# Side-chain preferences of a nanobody against an HMA domain-containing protein

The target was an HMA domain-containing protein from Flavobacteriaceae, or possibly one domain of it: MKQQIARIQVQNNFCERCKSSIQTKLTKIRDVSNVRLYPKESLVVFNFFRANELSDVLNALTEMGYPEEGERINRDTLLRSKWCMC

The starting design was a nanobody (VHH): QLQLVESGGGLVQPGGSLRLSCEASGFTFSTADFYWYRQAPGKQRELVAFIYSSGETVYADSVKGRFTISRDNAKNTVYLQMNSLRPEDTAIYYCVTRLRVGGRYRHYWGKGTPVTVSS

Folding the sequences together gives this model.
């Protein structure tokens, strides 16, 4: 399988504490590896193989309150989201 | 102005085929990557196919062998050929590009084209 790199800019900022929470969540996703988080750039970088992993990561980030920049979010998702309160 | 316009959706019977088109304008098409995602009511989005500017492709397991993503740089168009369609492929299909704008990656997508697979 060819390993691919994704670079995801998220809408909301995260601090070093929330970075650890995001890292823990994403590293548990099957076939997602080399998760790197850049709080100052609001950037999430990871390796994947198939579109399945992209779906899983993006959906997890949206549920955690970090939808990709430009992503449409519905009101229910927004109301359930918890932003980093650092 | 950046635009992505999807077309080609509709009603089709199980086992049928559809070809979706995504016409792009307002940015350099040949260096952009594109993907198709779909979303059915009450479900999370599912990315089904991705194509790099190089022409390299990546698929979801649910569609591999049935769907083909392609690009025509001369026509600024991305396609999704959908064969052997199943009722579970019923969704709104969105064409998406991701561009670097002002040092940040921004996600751009069209309004979607609905696909219904039903007998």
């Amino acid at each position: 399988m060819k390993q691919q790199i994704a670079r995801i800019q998220v809408q909301n900022n995260f601090c070093e504490r929330c970075k650890s929470s995001i890292q823990t969540k994403l590293t548990k996703i099957r076939d997602v590896s080399n998760v790197r988080l850049y709080p100052k750039e609001s950037l999430v970088v990871f390796n994947f193989f198939r579109a399945n992993e992209l779906s899983d990561v993006l959906n997890a980030l949206t549920e955690m309150g970090y939808p990709e920049e430009g992503e449409r979010i519905n009101r229910d998702t927004l109301l359930r989201s918890k932003w980093c309160m650092c | 102005q950046l635009q992505l316009v999807e077309s080609g959706g509709g009603l089709v019977q199980p086992g049928g085929s559809l070809r979706l088109s995504c016409e792009a304008s307002g940015f350099t098409f040949s260096t952009a990557d594109f993907y198709w995602y779909r979303q059915a009511p009450g479900k999370q989005r599912e990315l089904v196919a991705f194509i790099y500017s190089s022409g390299e492709t990546v698929y979801a397991d649910s569609v591999k062998g049935r769907f083909t993503i392609s690009r025509d740089n001369a026509k600024n168009t991305v396609y999704l050929q959908m064969n052997s369609l199943r009722p579970e492929d019923t969704a709104i299909y969105y064409c998406v590009t991701r561009l670097r704008v002002g040092g940040r990656y921004r996600h751009y997508w069209g309004k979607g084209t609905p696909v219904t697979v039903s007998s």

The site spanned target helix residues between A51 and E63, strand residues Q4, R7 and Q9, and loop residues including K2, R50 and the acidic stretch from E68 to E71. In the starting design, binder framework residues Q44, R45 and L47 lay along the helix. CDR2 faced target K2, Q4, R50 and A51, while CDR3 met the strand at R7 and Q9 and formed salt bridges with the acidic loop.

All structures and effects on binding were predicted computationally, and none was measured. Residues are numbered sequentially along each chain, not by an antibody scheme. Each variant was made from, and compared with, the best design at that point, called the reference.

## CDR3 between the strand and the acidic loop

R98L scored far below the starting design. Binder R98 had formed a salt bridge with target E68, which leucine cannot make. Losing the charge may have been responsible, but the variant could not be placed reliably on the target, so its contacts were unknown.

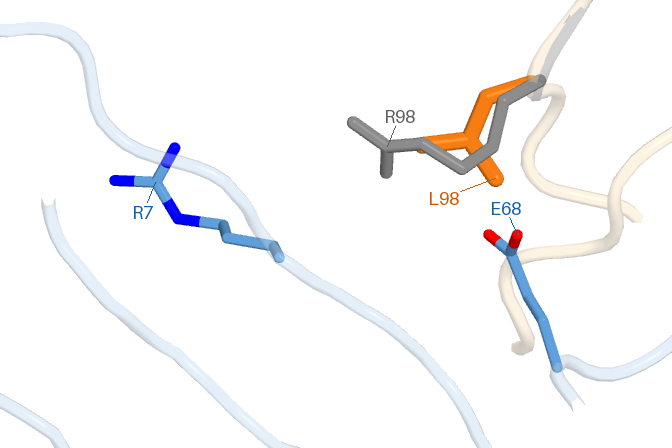
R98L laid onto the earlier pose near target R7 and E68, with the old side chain gray, the new one orange and target residues blue. These views use one predicted model apiece and draw its polar contacts as dashes; the text goes by what most predictions agree on, which may be fewer bonds.

With Y105L, predicted binding was weaker. Leucine, like tyrosine, rested against target R7 and kept the backbone hydrogen bond to Q9, and binder R106 gained contact with target G70. These contacts did not explain the decline.

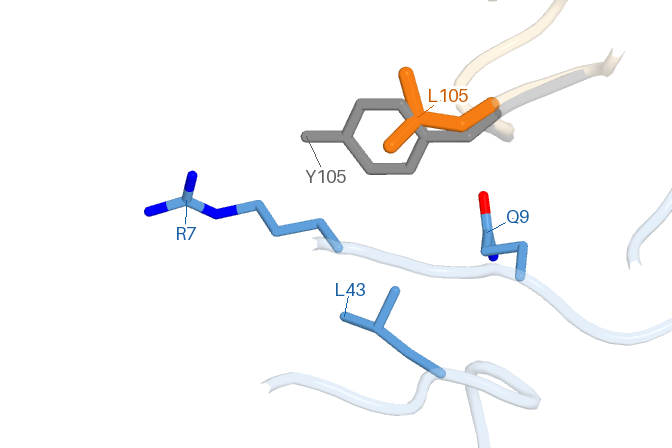
Y105L beside target R7, Q9 and L43.

## CDR2 and CDR1 near the start of the helix

V58N scored above the starting design and became the reference. Valine had lain against target Q4 and R50. Asparagine kept the R50 contact and hydrogen-bonded to the backbone of target F49 and A51, a plausible benefit of its short amide.

The surroundings also changed. Binder Y37, L47 and F50 gained contacts with target L58, A51 and F48, respectively. Binder L47 lost contact with target L58, binder Y105 with target R7, and binder Y59 gave up its backbone hydrogen bond to target A51.

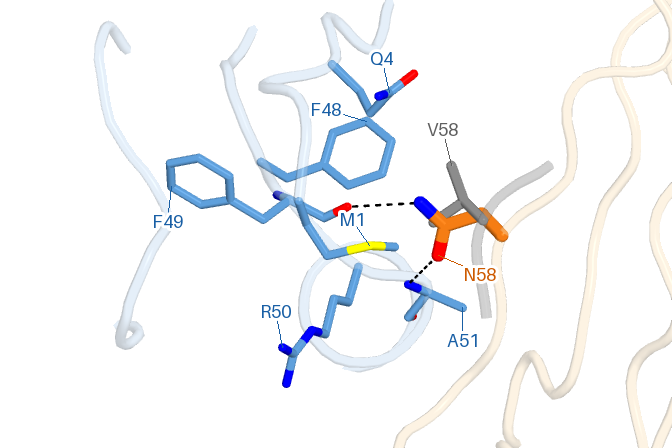
V58N among target M1, Q4, F48, F49, R50 and A51.

N58Q was predicted to bind far worse than the reference, and no dependable binding geometry emerged. Glutamine carries the same amide one methylene farther out, perhaps too far to reproduce asparagine's hydrogen bonds to target F49 and A51.

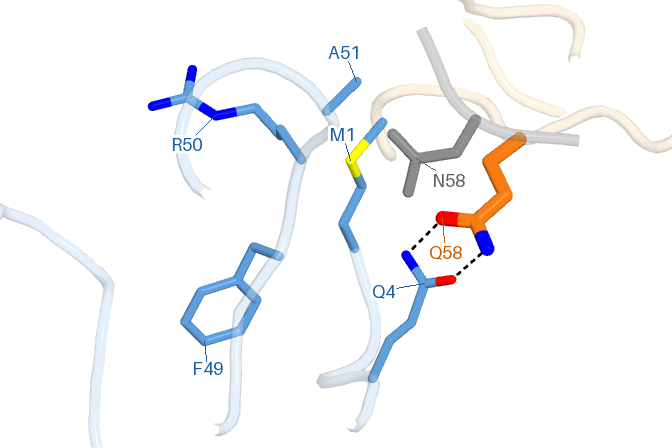
N58Q with target M1, Q4, F49, R50 and A51.

Y35A/Y59G scored far below the reference and left the binder's placement uncertain. Binder Y35 had only grazed target L54, and binder Y59 had been equally peripheral to target R50, A51 and N52. Removing the rings may have loosened the nanobody's own structure, though the effects of the two edits could not be separated.

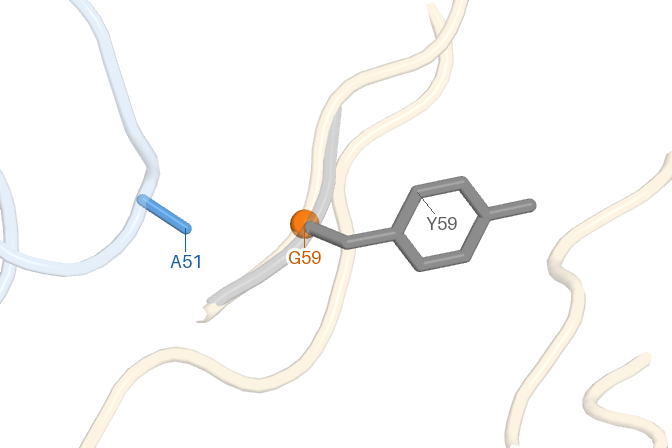
Y59G near target A51, with the variant laid onto the earlier pose.

For F34M, predicted binding was stronger, and the edit joined V58N in the reference. Neither phenylalanine nor methionine at this CDR1 position touched the target consistently, so direct contacts offered no explanation. A better fit of the flexible side chain within the nanobody was one possibility.

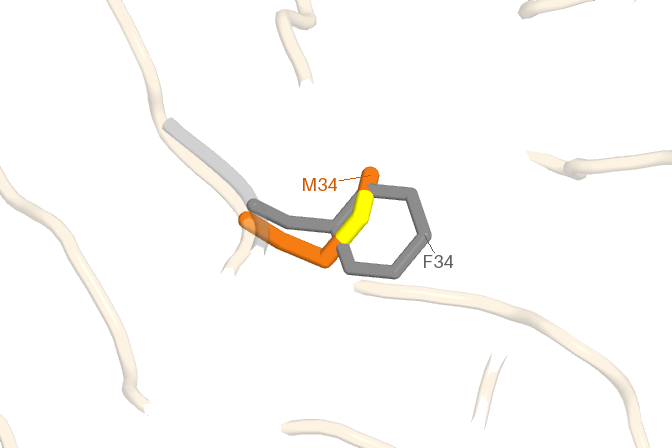
F34M, with no target residue close enough to be drawn.

## The CDR3 and CDR2 flanks

R106N scored far below the reference. Arginine had lain against target E69 and G70, whereas asparagine made no lasting contact. Binder R98 gained packing against target E68, but binder R45 lost its packing against target L58, and the salt bridge from binder E56 to target K2 disappeared. A long, positive side chain probably suited the acidic loop better than a short, neutral one.

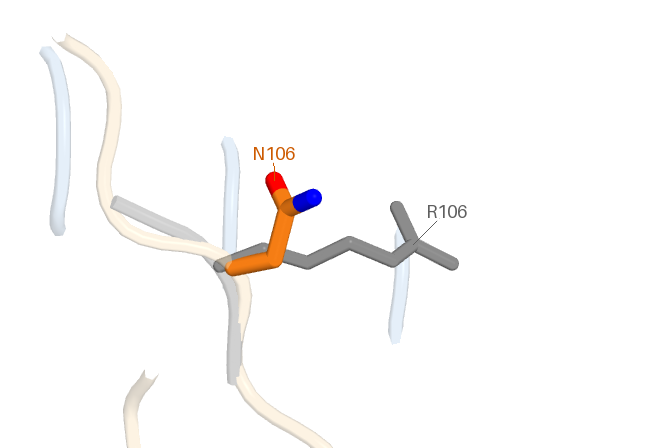
R106N, with the old binder laid onto the new pose and no target residue near enough to be drawn.

Y59W/R98K left predicted binding about the same and was not carried forward. Tryptophan, like tyrosine, only skimmed target R50, A51 and N52. Binder R98 had made just marginal contact with target R7 and E68 in this reference, and lysine hydrogen-bonded to the R7 backbone. Binder E56 lost its salt bridge to target K2. The pair may have been tolerated because it preserved both an aromatic ring and a positive charge.

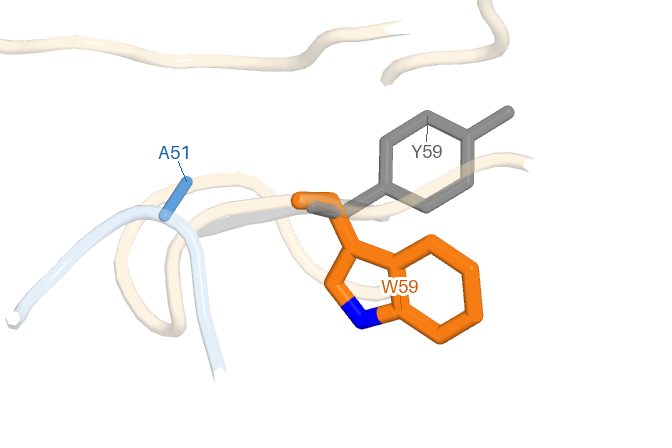
Y59W beside target A51.

Predicted binding was far weaker with N58T/R106K. Threonine lacked asparagine's hydrogen bonds and merely brushed target Q4, F49, R50 and A51. Lysine kept contact with target E69 but not G70, and binder F50 lost a contact with target A51. Either edit, or both, could have caused the drop.

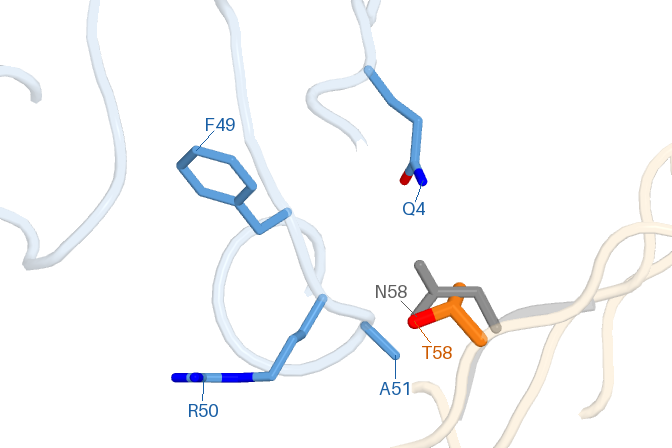
N58T with target Q4, F49, R50 and A51.

G102R/H107A was predicted to bind better and became the reference, retaining F34M and V58N. Binder position 102 had no persistent target contact before or after. Alanine at 107 lost histidine's hydrogen bond to target E68, yet still sat against that residue and kept the backbone-to-backbone hydrogen bond with target E69. The histidine side chain thus appeared dispensable here. Added positive charge or reduced bulk might have helped CDR3 meet the acidic loop, but neither edit was tested alone.

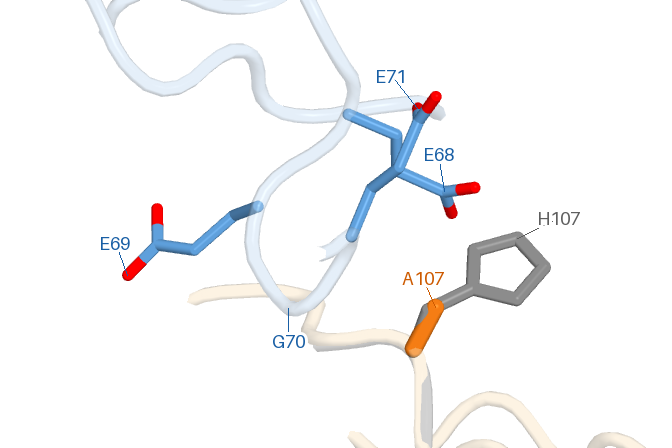
H107A against target E68, E69, G70 and E71.

N58W scored far below this new reference. Tryptophan leaned on target K2 and Q4, giving up the hydrogen bonds to F49 and A51 and the contact with R50. The indole was probably too large for the space that asparagine had occupied.

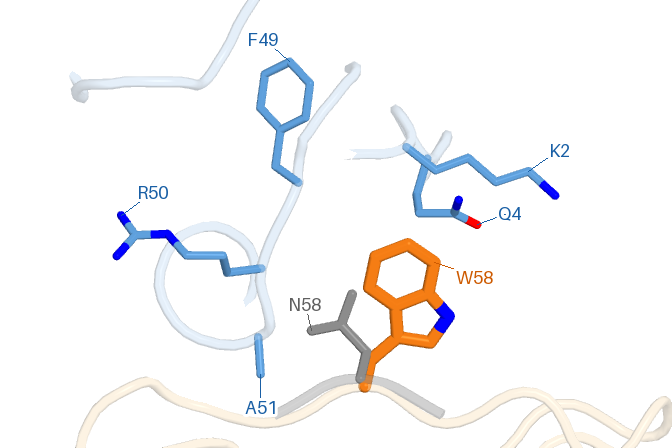
N58W among target K2, Q4, F49, R50 and A51.

R106Y made predicted binding far weaker. Arginine had contacted target E69 and G70, but the tyrosine variant gave no trustworthy complex for comparison. Together with R106N, this suggested that neutral polar side chains, small or large, were poor substitutes beside the acidic loop.

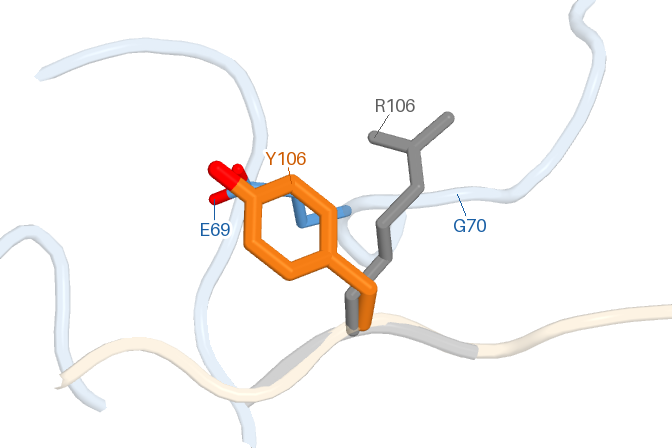
R106Y laid onto the earlier pose beside target E69 and G70.

N58V scored about level with the reference, which kept asparagine. Valine again lay against target Q4 and R50, without the side-chain hydrogen bonds. Binder Y59 regained its backbone hydrogen bond with target A51, while binder F50 lost contact with that residue. These exchanges may have balanced out. Asparagine's earlier advantage was not evident in a background containing F34M and G102R/H107A.

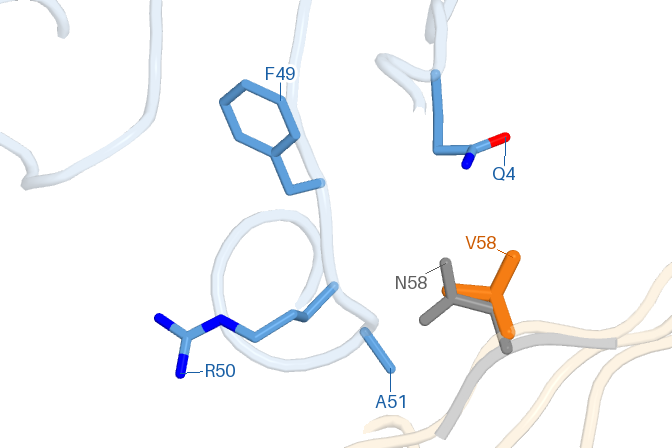
N58V with target Q4, F49, R50 and A51.

## Contacts with the strands and the start of the helix

Y52R/R98F was predicted to bind far worse. Binder Y52 had rested against target Q4 and hydrogen-bonded to it, while binder R98 in this reference touched target I8 and formed a salt bridge with E68. Neither replacement held a stable contact, the nanobody shifted on the target, and binder A107 lost its packing against target E68. The result was consistent with a preference for positive charge at 98, although the edit at 52 could equally have been responsible.

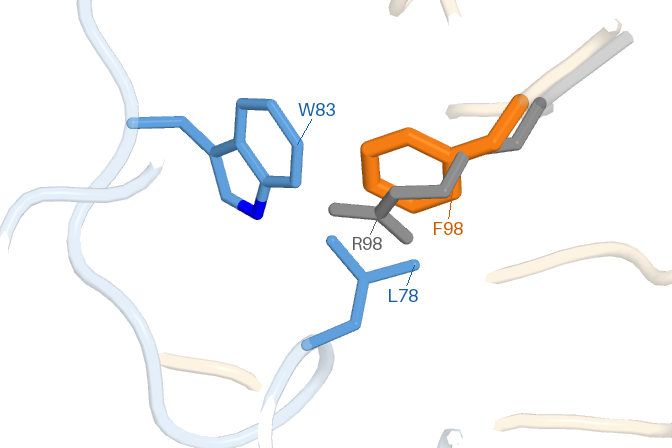
R98F with target L78 and W83, the old binder laid onto the new pose.

Y35E scored far below the reference, and its position on the target was unresolved. Tyrosine's slight contact with target L54 hardly accounted for so large an effect. As with Y35A/Y59G, losing the ring may have disturbed the binding face, and a carboxylate near a leucine could have added a desolvation cost.

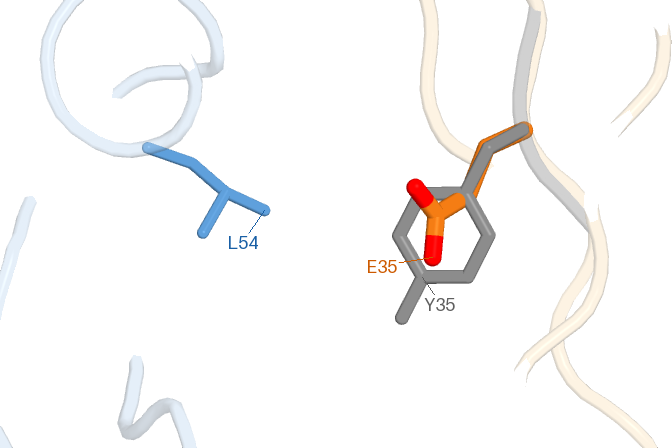
Y35E laid onto the earlier pose near target L54.

With N58Y, predicted binding was far weaker, and the complex could not be modelled reliably. As with glutamine and tryptophan, the larger side chain probably could not fit where asparagine had bonded to the backbone of target F49 and A51.

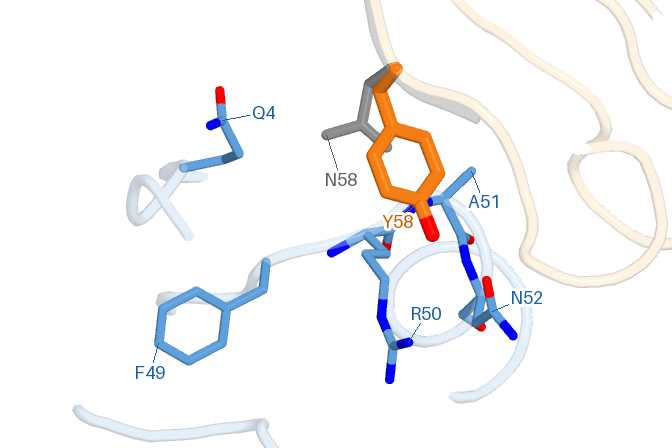
N58Y laid onto the earlier pose among target Q4, F49, R50, A51 and N52.

## The interface as a whole

The best design carried F34M/V58N/G102R/H107A. It scored far above the starting design, and its interface was predicted with confidence.

Its sequence was: QLQLVESGGGLVQPGGSLRLSCEASGFTFSTADMYWYRQAPGKQRELVAFIYSSGETNYADSVKGRFTISRDNAKNTVYLQMNSLRPEDTAIYYCVTRLRVRGRYRAYWGKGTPVTVSS

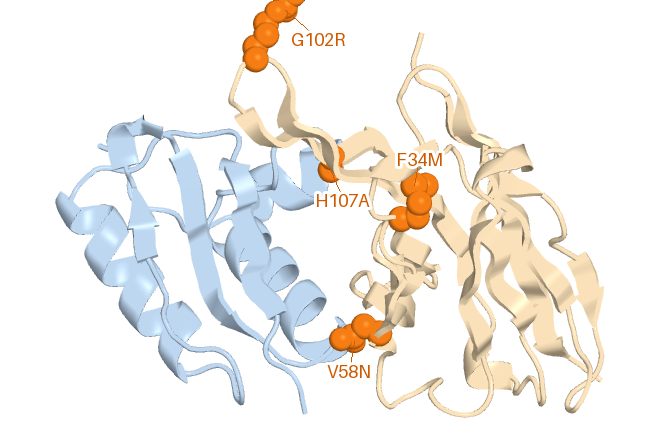
The whole final complex, with the target pale blue, the binder pale orange and side chains that differ from the start as orange spheres.

The predictions favored a binder that covered the target helix with its framework. Binder Y37 and L47, with F50 of CDR2, supplied hydrophobic contacts to target F48, A51, L54 and L58. Binder Q44 and R45 supplied hydrogen bonds to target N59, T62 and E63, and binder R45, E56 and D61 paired with target E71, K2 and R50, respectively. None of these binder positions was varied, so their roles were inferred from the structure alone.

In CDR2, the favored arrangement placed binder Y52 against target Q4 and a compact residue at 58, either asparagine to bond with the target backbone or, in the final background, valine. In CDR3, it presented binder R98, R104 and R106 to the acidic loop and binder Y105 to target R7 and L43. Lysine at 98 was tolerated alongside Y59W, and alanine sufficed at 107 alongside G102R. Binder M34 was favored despite having no consistent target contact.

The predictions argued against glutamine or large aromatics at binder position 58, neutral replacements at 98 or 106, and leucine at 105. They also disfavored both variants that removed binder Y35, suggesting that a residue with little direct contact was not necessarily free to change.